# A nanobody against an SCP2 domain

The target is an SCP2 domain-containing protein from Bilateria: MAQPKDFRVSVLFEILEGQLKQSGKPFVDKVKGTFCFKIKKDGKMGVWVVDMKNGSGSVKYDPKGKAEVTITIDDEDFIKLLTNELNPQQAFFQGKMKLAGNLGLAMRMKALESQLRPKL

The starting nanobody is: QVQLQESGGGLVQAGGSLRLSCAASGTTRPFDLMGWYRQAPGKEREFVATILLDGYTEYADSVKGRFTISRDNAKNTVYLQMNSLKPEDTAVYYCAVARNGPDIKGYWGQGTQVTVSS

Co-folded model of the target and the binder:
């Protein structure tokens, strides 16, 4: 059973959760969507649900989670997105990132990335 | 089977303009996302511009203010108006499209050459 500690990105989701608890309402108002991140590493898959639609938002590790947008990507590639080493649209068209659901919501999330990006 | 055909490329002098078109065939369903990418010799393919079905647009910093993306949904066609062209814009330009759904797939065109001479 995959655990959050199996993934390098788990720290980033903890930081995001903290940011949403402190001042998430403005981001929720701009995005109004839910996102399911399926992160792959070493044959394991971790699942985080990011709610940017309700209240001040939330982050939950939920292996059975579902959302309006599902993003599937390797742990290493997700780190590269957050460090600007990989462009999100480029990752999608190169097949490094799989998407399901609503592209409009995904683009709104991407547009706010710089405001949500933790200092790594 | 979805097929994309770019057109409108060519040779132009610096400061000039070109308008690229990309028509989708093999489907009548509109695409939720349409966009343009380019690849110069020896470089990786890079993002240029994208437009959503609702009209939302995004541009690479290197082309903002010079390039304009638009779409004609009735013709299933996306356009790129390229103004104030520079030699650095020389590349093969590819259109790309995708739809909302449970397994979103991206489709690429074959590309059209744009050459900007000094």
């Amino acid at each position: 059973m995959a655990q959050p500690k199996d993934f390098r990105v788990s720290v980033l989701f903890e930081i995001l959760e903290g940011q949403l608890k402190q001042s998430g309402k403005p981001f929720v108002d701009k995005v109004k969507g839910t996102f399911c991140f399926k992160i792959k590493k070493d044959g394991k898959m971790g699942v985080w649900v990011v709610d940017m639609k309700n209240g001040s938002g939330s982050v939950k590790y939920d292996p059975k989670g579902k959302a309006e947008v599902t993003i599937t990507i390797d742990d290493e590639d997700f780190i590269k997105l957050l460090t600007n080493e990989l462009n999100p649209q480029q990752a999608f068209f190169q097949g490094k990132m799989k998407l399901a659901g609503n592209l409009g919501l995904a683009m709104r999330m991407k547009a706010l990335e710089s405001q949500l990006r933790p200092k790594l | 089977q979805v097929q994309l055909q770019e057109s409108g490329g060519g040779l132009v002098q610096a400061g000039g303009s070109l308008r690229l078109s990309c028509a989708a065939s093999g489907t009548t369903r509109p695409f939720d996302l349409m966009g343009w990418y380019r690849q110069a010799p020896g470089k990786e393919r890079e993002f240029v511009a994208t437009i959503l079905l609702d009209g939302y647009t995004e541009y690479a910093d290197s082309v903002k203010g010079r390039f304009t993306i638009s779409r004609d949904n009735a013709k299933n066609t996306v356009y790129l108006q390229m103004n104030s062209l520079k030699p650095e814009d020389t590349a093969v330009y590819y259109c790309a499209v995708a739809r909302n759904g449970p397994d979103i797939k991206g489709y690429w065109g074959q590309g059209t050459q744009v050459t900007v001479s000094s």

The site includes helical residues from Q89 to Q94 and from L103 to K110, with a strand (L99, A100) and a loop (G101, N102) between them. The binder meets it with its three CDR loops and part of its framework. Numbering is sequential along each chain and follows no antibody scheme. All structures and effects here are computed, and real binding may differ.

Replacements are always in the binder. Each design is compared with the working design, the best one up to that point.

## The three binding loops

What does L33Q/R99F do? In CDR1, L33 lies against the target's F93 and L103, while R99 in CDR3 only grazes L103.

Result: The design is predicted to bind worse. Q33 keeps L103 but loses F93, and F99 makes no lasting contact. A polar amide may suit this hydrophobic patch less well than leucine.

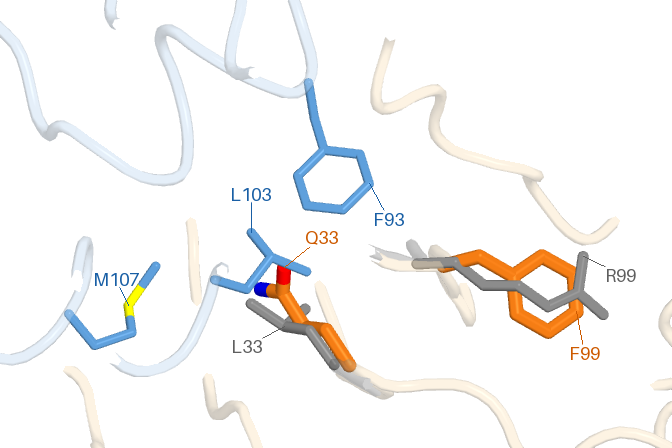
L33Q/R99F near target F93, L103 and M107, with old side chains gray, new ones orange and target residues blue. Dashes in these pictures mark polar contacts in a single prediction; the text follows the consensus of the predictions, so the two can differ.

What about L52G/G101D? L52 in CDR2 rests on the target's M107, and the binder's G101 in CDR3 forms a backbone hydrogen bond with the target's own G101.

Result: The calculation strongly disfavors the pair and finds no reliable binding arrangement. Without contacts to read, lost hydrophobic surface and an added charge are both possible causes.

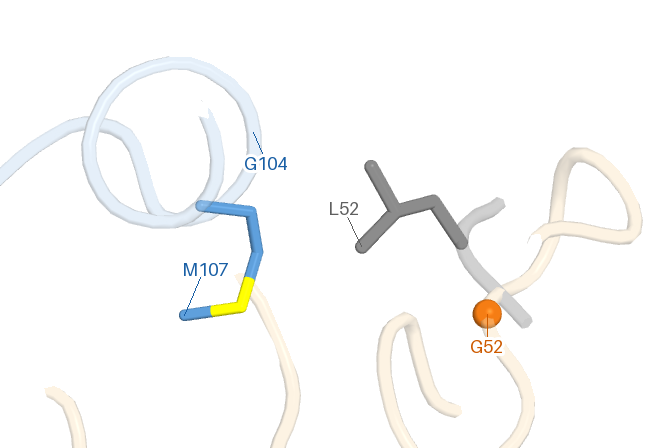
L52G beside target G104 and M107.

How does I104V/Y107L fare in CDR3? I104 touches the target's F92, L99, A100 and L103 and hydrogen-bonds to L99, backbone to backbone. Y107 just brushes F93.

Result: Predicted binding improves, and this becomes the working design. V104 keeps everything except the A100 contact, and L107 has no consistent partner, so the contacts do not explain the gain.

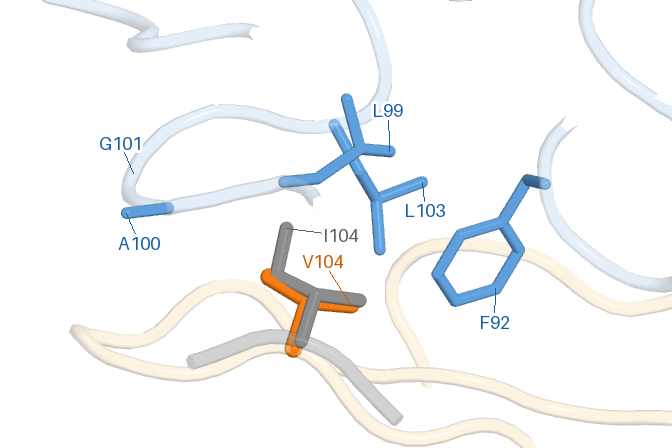
I104V among target F92, L99, A100, G101 and L103.

## CDR2 and the surrounding contacts

What follows from Y56W/R99N? In the working design, Y56 of CDR2 leans on the target's R108, and R99 still skims L103.

Result: The modelled interaction gets weaker. W56 reaches both M107 and R108 and N99 stays peripheral, but the binder's A96 loses the target's F93. The larger ring may shift the fit elsewhere.

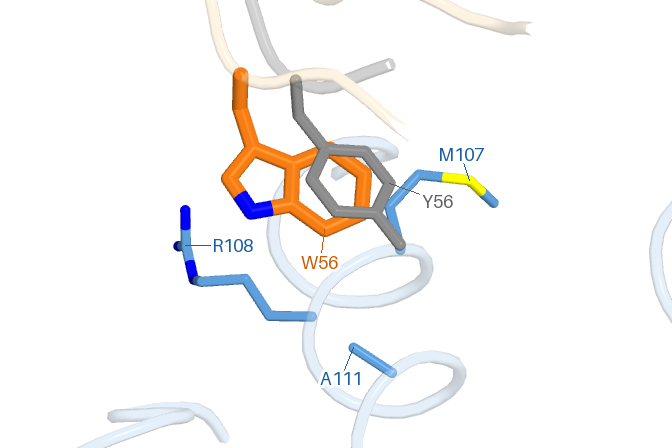
Y56W with target M107, R108 and A111.

And Y56L/A98L? This changes the tyrosine against the target's R108 and the CDR3 alanine against its F92.

Result: This pair is predicted to impair binding. L56 has no stable contact, while L98 spreads over F92, F93 and L103. Arginine can stack on an aromatic ring, so that loss may matter, or L98 may crowd its neighbors.

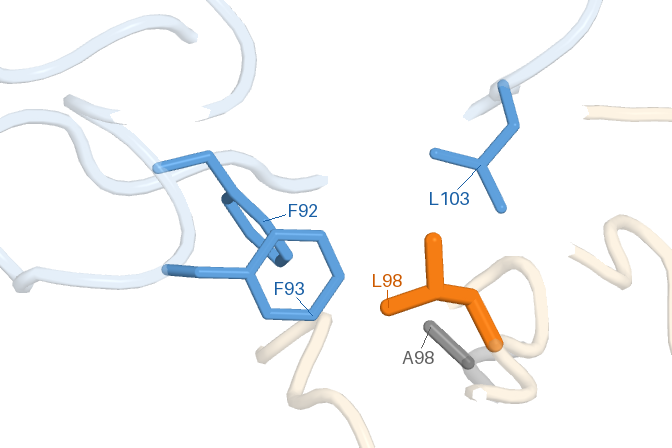
A98L facing target F92, F93 and L103.

How about L52I/K105R? L52 now sits against the target's G104, and K105 in CDR3 has a glancing contact with F92.

Result: The design is disfavored by the calculation. I52 touches G104 and M107, R105 remains marginal, and the binder's Y56 and V104 pick up M107 and A100, respectively. These added contacts offer no explanation for the decline.

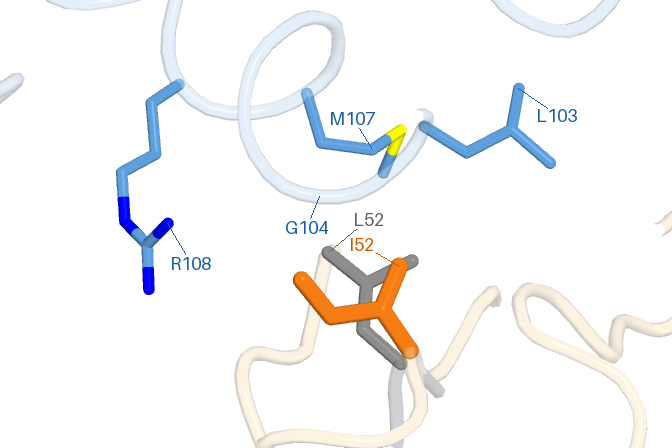
L52I near target L103, G104, M107 and R108.

What happens with L52F/N100S? Besides the leucine on the target's G104, this changes N100 in CDR3, which lies along the target's G101 and N102 and hydrogen-bonds to the L103 backbone.

Result: Binding is predicted to diminish. F52 trades G104 for M107, and S100 keeps only the hydrogen bond. Despite gains elsewhere, the binder's L33 loses M107, and its Y37 and F47 no longer press against Q89, suggesting an altered fit across the site.

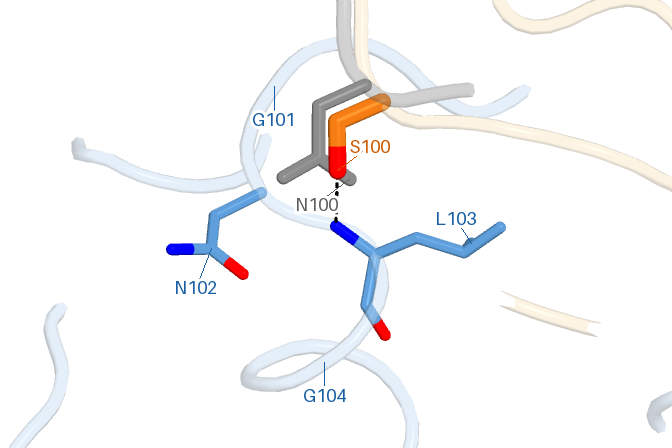
N100S beside target G101, N102, L103 and G104.

Where does D32G/L52S lead? D32 in CDR1 makes slight contact with the target's L103, and L52 covers G104.

Result: The modelled interaction weakens. G32 stays marginal and S52 only brushes G104 and M107. The binder's R45 loses its hydrogen bond to Q90, and A96 loses F93. Serine is probably too small and polar to stand in for leucine.

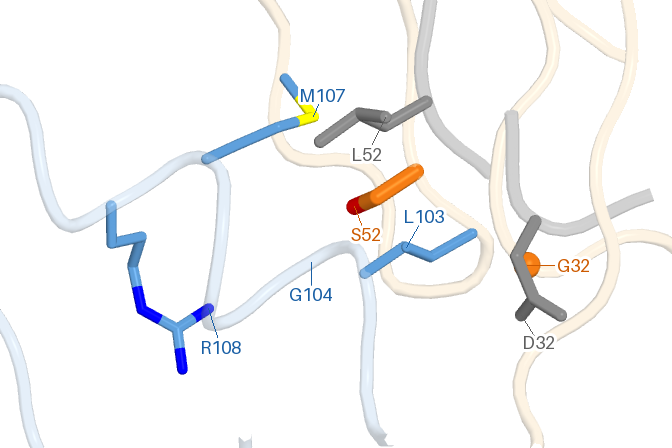
L52S/D32G with target L103, G104, M107 and R108.

What of L33R/D54N? Here L33 contacts the target's F93 and M107, and D54 in CDR2 forms a salt bridge with R108.

Result: The design is predicted to bind far worse, with no dependable placement on the target. Putting a charge into a hydrophobic patch and neutralizing a salt bridge could each be responsible.

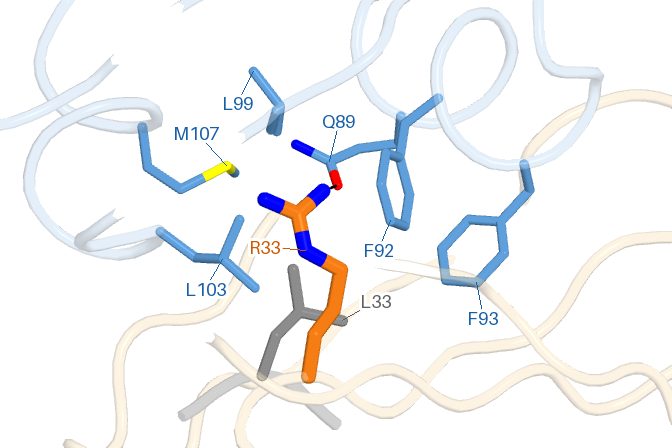
L33R amid target Q89, F92, F93, L99, L103 and M107.

## CDR3 along the target's strand and loop

What does N100D/V104I bring? N100 contacts the target's G101, N102 and L103 backbone, while V104 meets F92, L99 and L103.

Result: The calculation disfavors it. D100 keeps the asparagine's contacts, and I104 regains A100. One possible cost is shielding a charged carboxylate from water where a neutral amide sat.

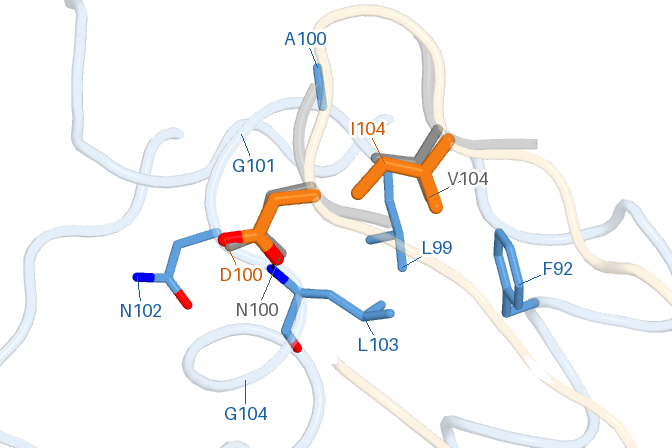
V104I/N100D with target F92 and residues L99 through G104.

And G101S/V104I? The same valine, against the target's F92, L99 and L103, changes along with the glycine that pairs with the target's G101 backbone.

Result: This combination is predicted to boost binding and becomes the working design. S101 preserves the backbone bond and I104 adds A100, while the binder's D32 gains L103 and its E58 gains Q89. Serine may steady the loop. Since both this design and the previous one carry V104I, their difference lies at positions 100 and 101.

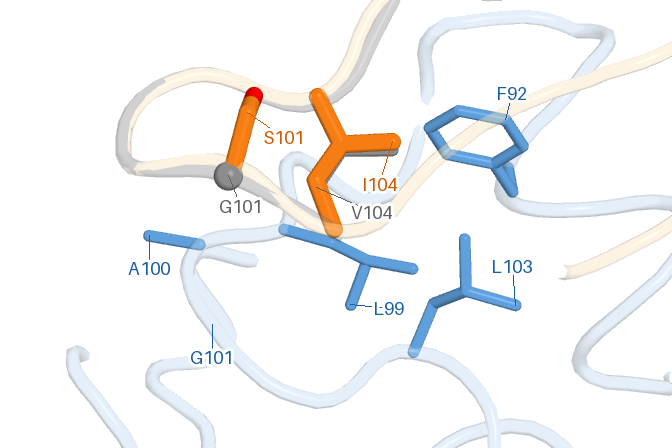
V104I/G101S near target F92, L99, A100, G101 and L103.

## Position 52 and the CDR3 turn

How does L52Y/S101G compare? L52 now spans the target's G104 and M107, and S101 bonds to the target's G101 backbone.

Result: The modelled interaction gets much weaker. Y52 keeps both contacts and hydrogen-bonds to Q89, and the backbone pairing survives. However, the binder's L33, Y56 and E58 lose M107, R108 and Q89, respectively. The ring may displace its neighbors, and glycine may loosen CDR3.

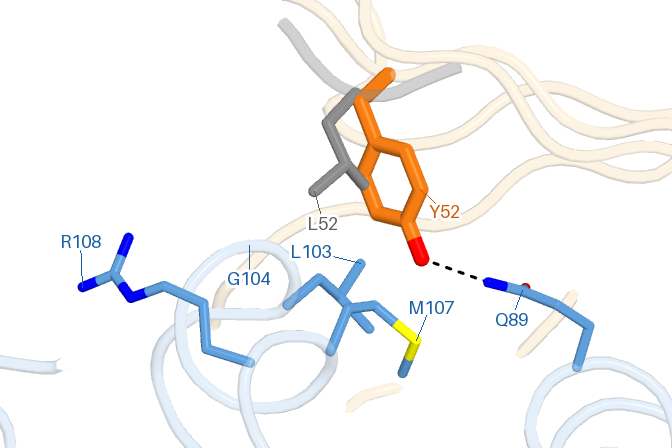
L52Y with target Q89, L103, G104, M107 and R108.

What comes of N100S/P102A? N100 lies against the target's G101 and N102 and bonds to L103, while P102 in CDR3 grazes A100.

Result: The pair is strongly disfavored by the calculation. S100 hydrogen-bonds to the target's G101 and L103 backbones but loses the snug fit along the loop. A102 remains peripheral, and the binder's E58 loses Q89. Removing proline may also cost rigidity.

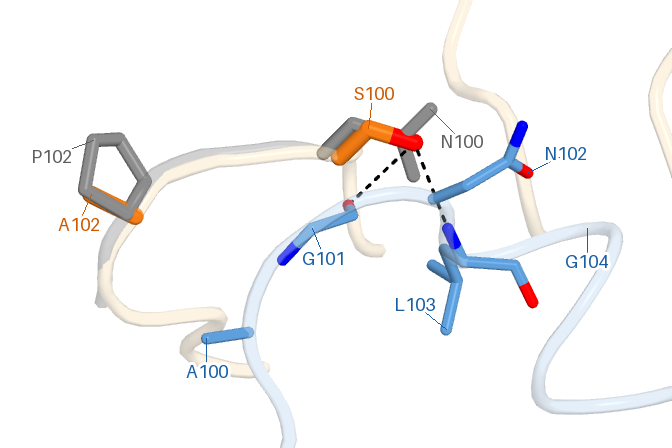
N100S/P102A beside target A100 through G104.

What about L52R/P102I? The leucine covers the target's G104 and M107, and the proline is at the fringe of A100.

Result: Predicted binding is far worse, and no trustworthy complex emerges. Arginine would bring positive charge near the target's R108, while isoleucine could reshape CDR3, but neither explanation can be checked.

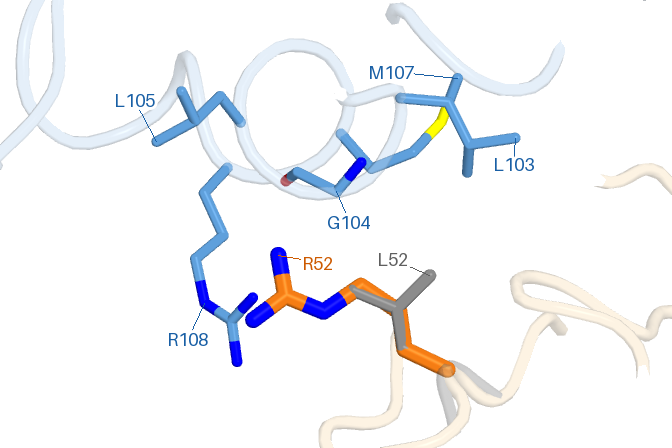
L52R, laid onto the working design's pose, near target L103, G104, L105, M107 and R108.

How does L52F/Y56D turn out? Both positions are in CDR2, with L52 on the target's G104 and M107, and Y56 on R108.

Result: It is predicted to impair binding greatly. F52 holds only M107, and D56 makes no lasting contact, even though it is opposite in charge to R108. Contacts around Q89 and Q90 also rearrange. The tyrosine's flat surface may be more useful here than another acid.

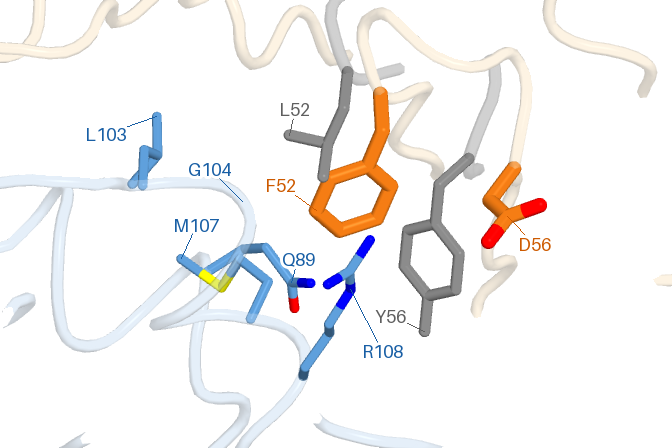
L52F/Y56D with target Q89, L103, G104, M107 and R108.

And S101T/D103M in CDR3? S101 pairs with the target's G101 backbone, and D103 lightly touches L99.

Result: The modelled interaction weakens sharply. T101 loses the backbone bond and M103 finds no regular partner. The binder's F47, L52 and Y56 also lose contact with Q90, G104 and R108, respectively. Threonine's branch may distort the turn, although D103M could contribute.

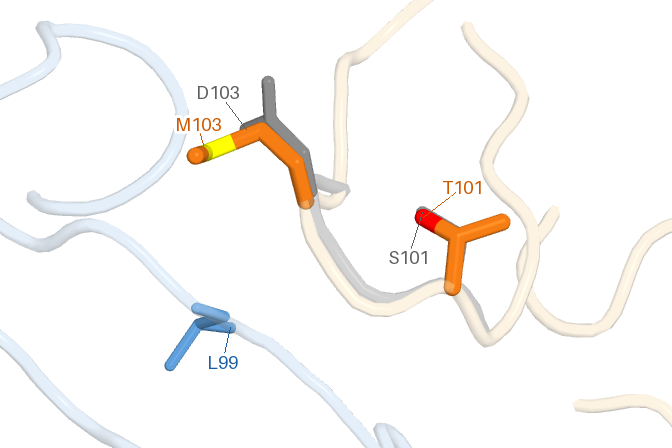
S101T/D103M with target L99.

## The whole interface

The best design overall comes from the G101S/V104I step: QVQLQESGGGLVQAGGSLRLSCAASGTTRPFDLMGWYRQAPGKEREFVATILLDGYTEYADSVKGRFTISRDNAKNTVYLQMNSLKPEDTAVYYCAVARNSPDIKGLWGQGTQVTVSS

Because position 104 returns to isoleucine, it differs from the start only by G101S/Y107L. It is predicted to bind far better than the start, with a confidently modelled interface.

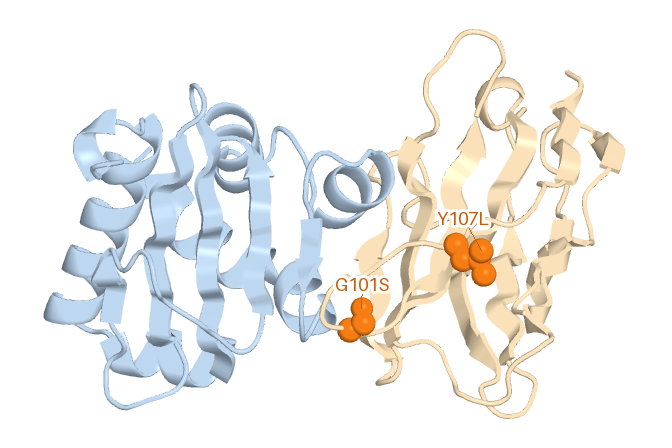
The final complex, with the target pale blue, the binder pale orange and side chains that differ from the start as orange spheres.

What does this target want? The predictions favor hydrophobic cover for its F92, F93, L103 and M107, supplied by the binder's L33, L52, A96, A98 and I104 and the framework aromatics Y37 and W108. Valine also serves at 104. Along the target's strand and loop, they favor backbone pairing at binder positions 101 and 104, with serine at 101, a neutral asparagine at 100 and proline at 102. At the charged edge, the binder's D54 and Y56 meet R108, and its E58 meets K110.

The calculations argue against polar or charged residues at 33, threonine or aspartate at 101, and replacing L52 or Y56. Every replacement was paired with another, so these preferences are inferences. Extra contacts alone are a poor guide, since several designs gain them and are still predicted to bind worse.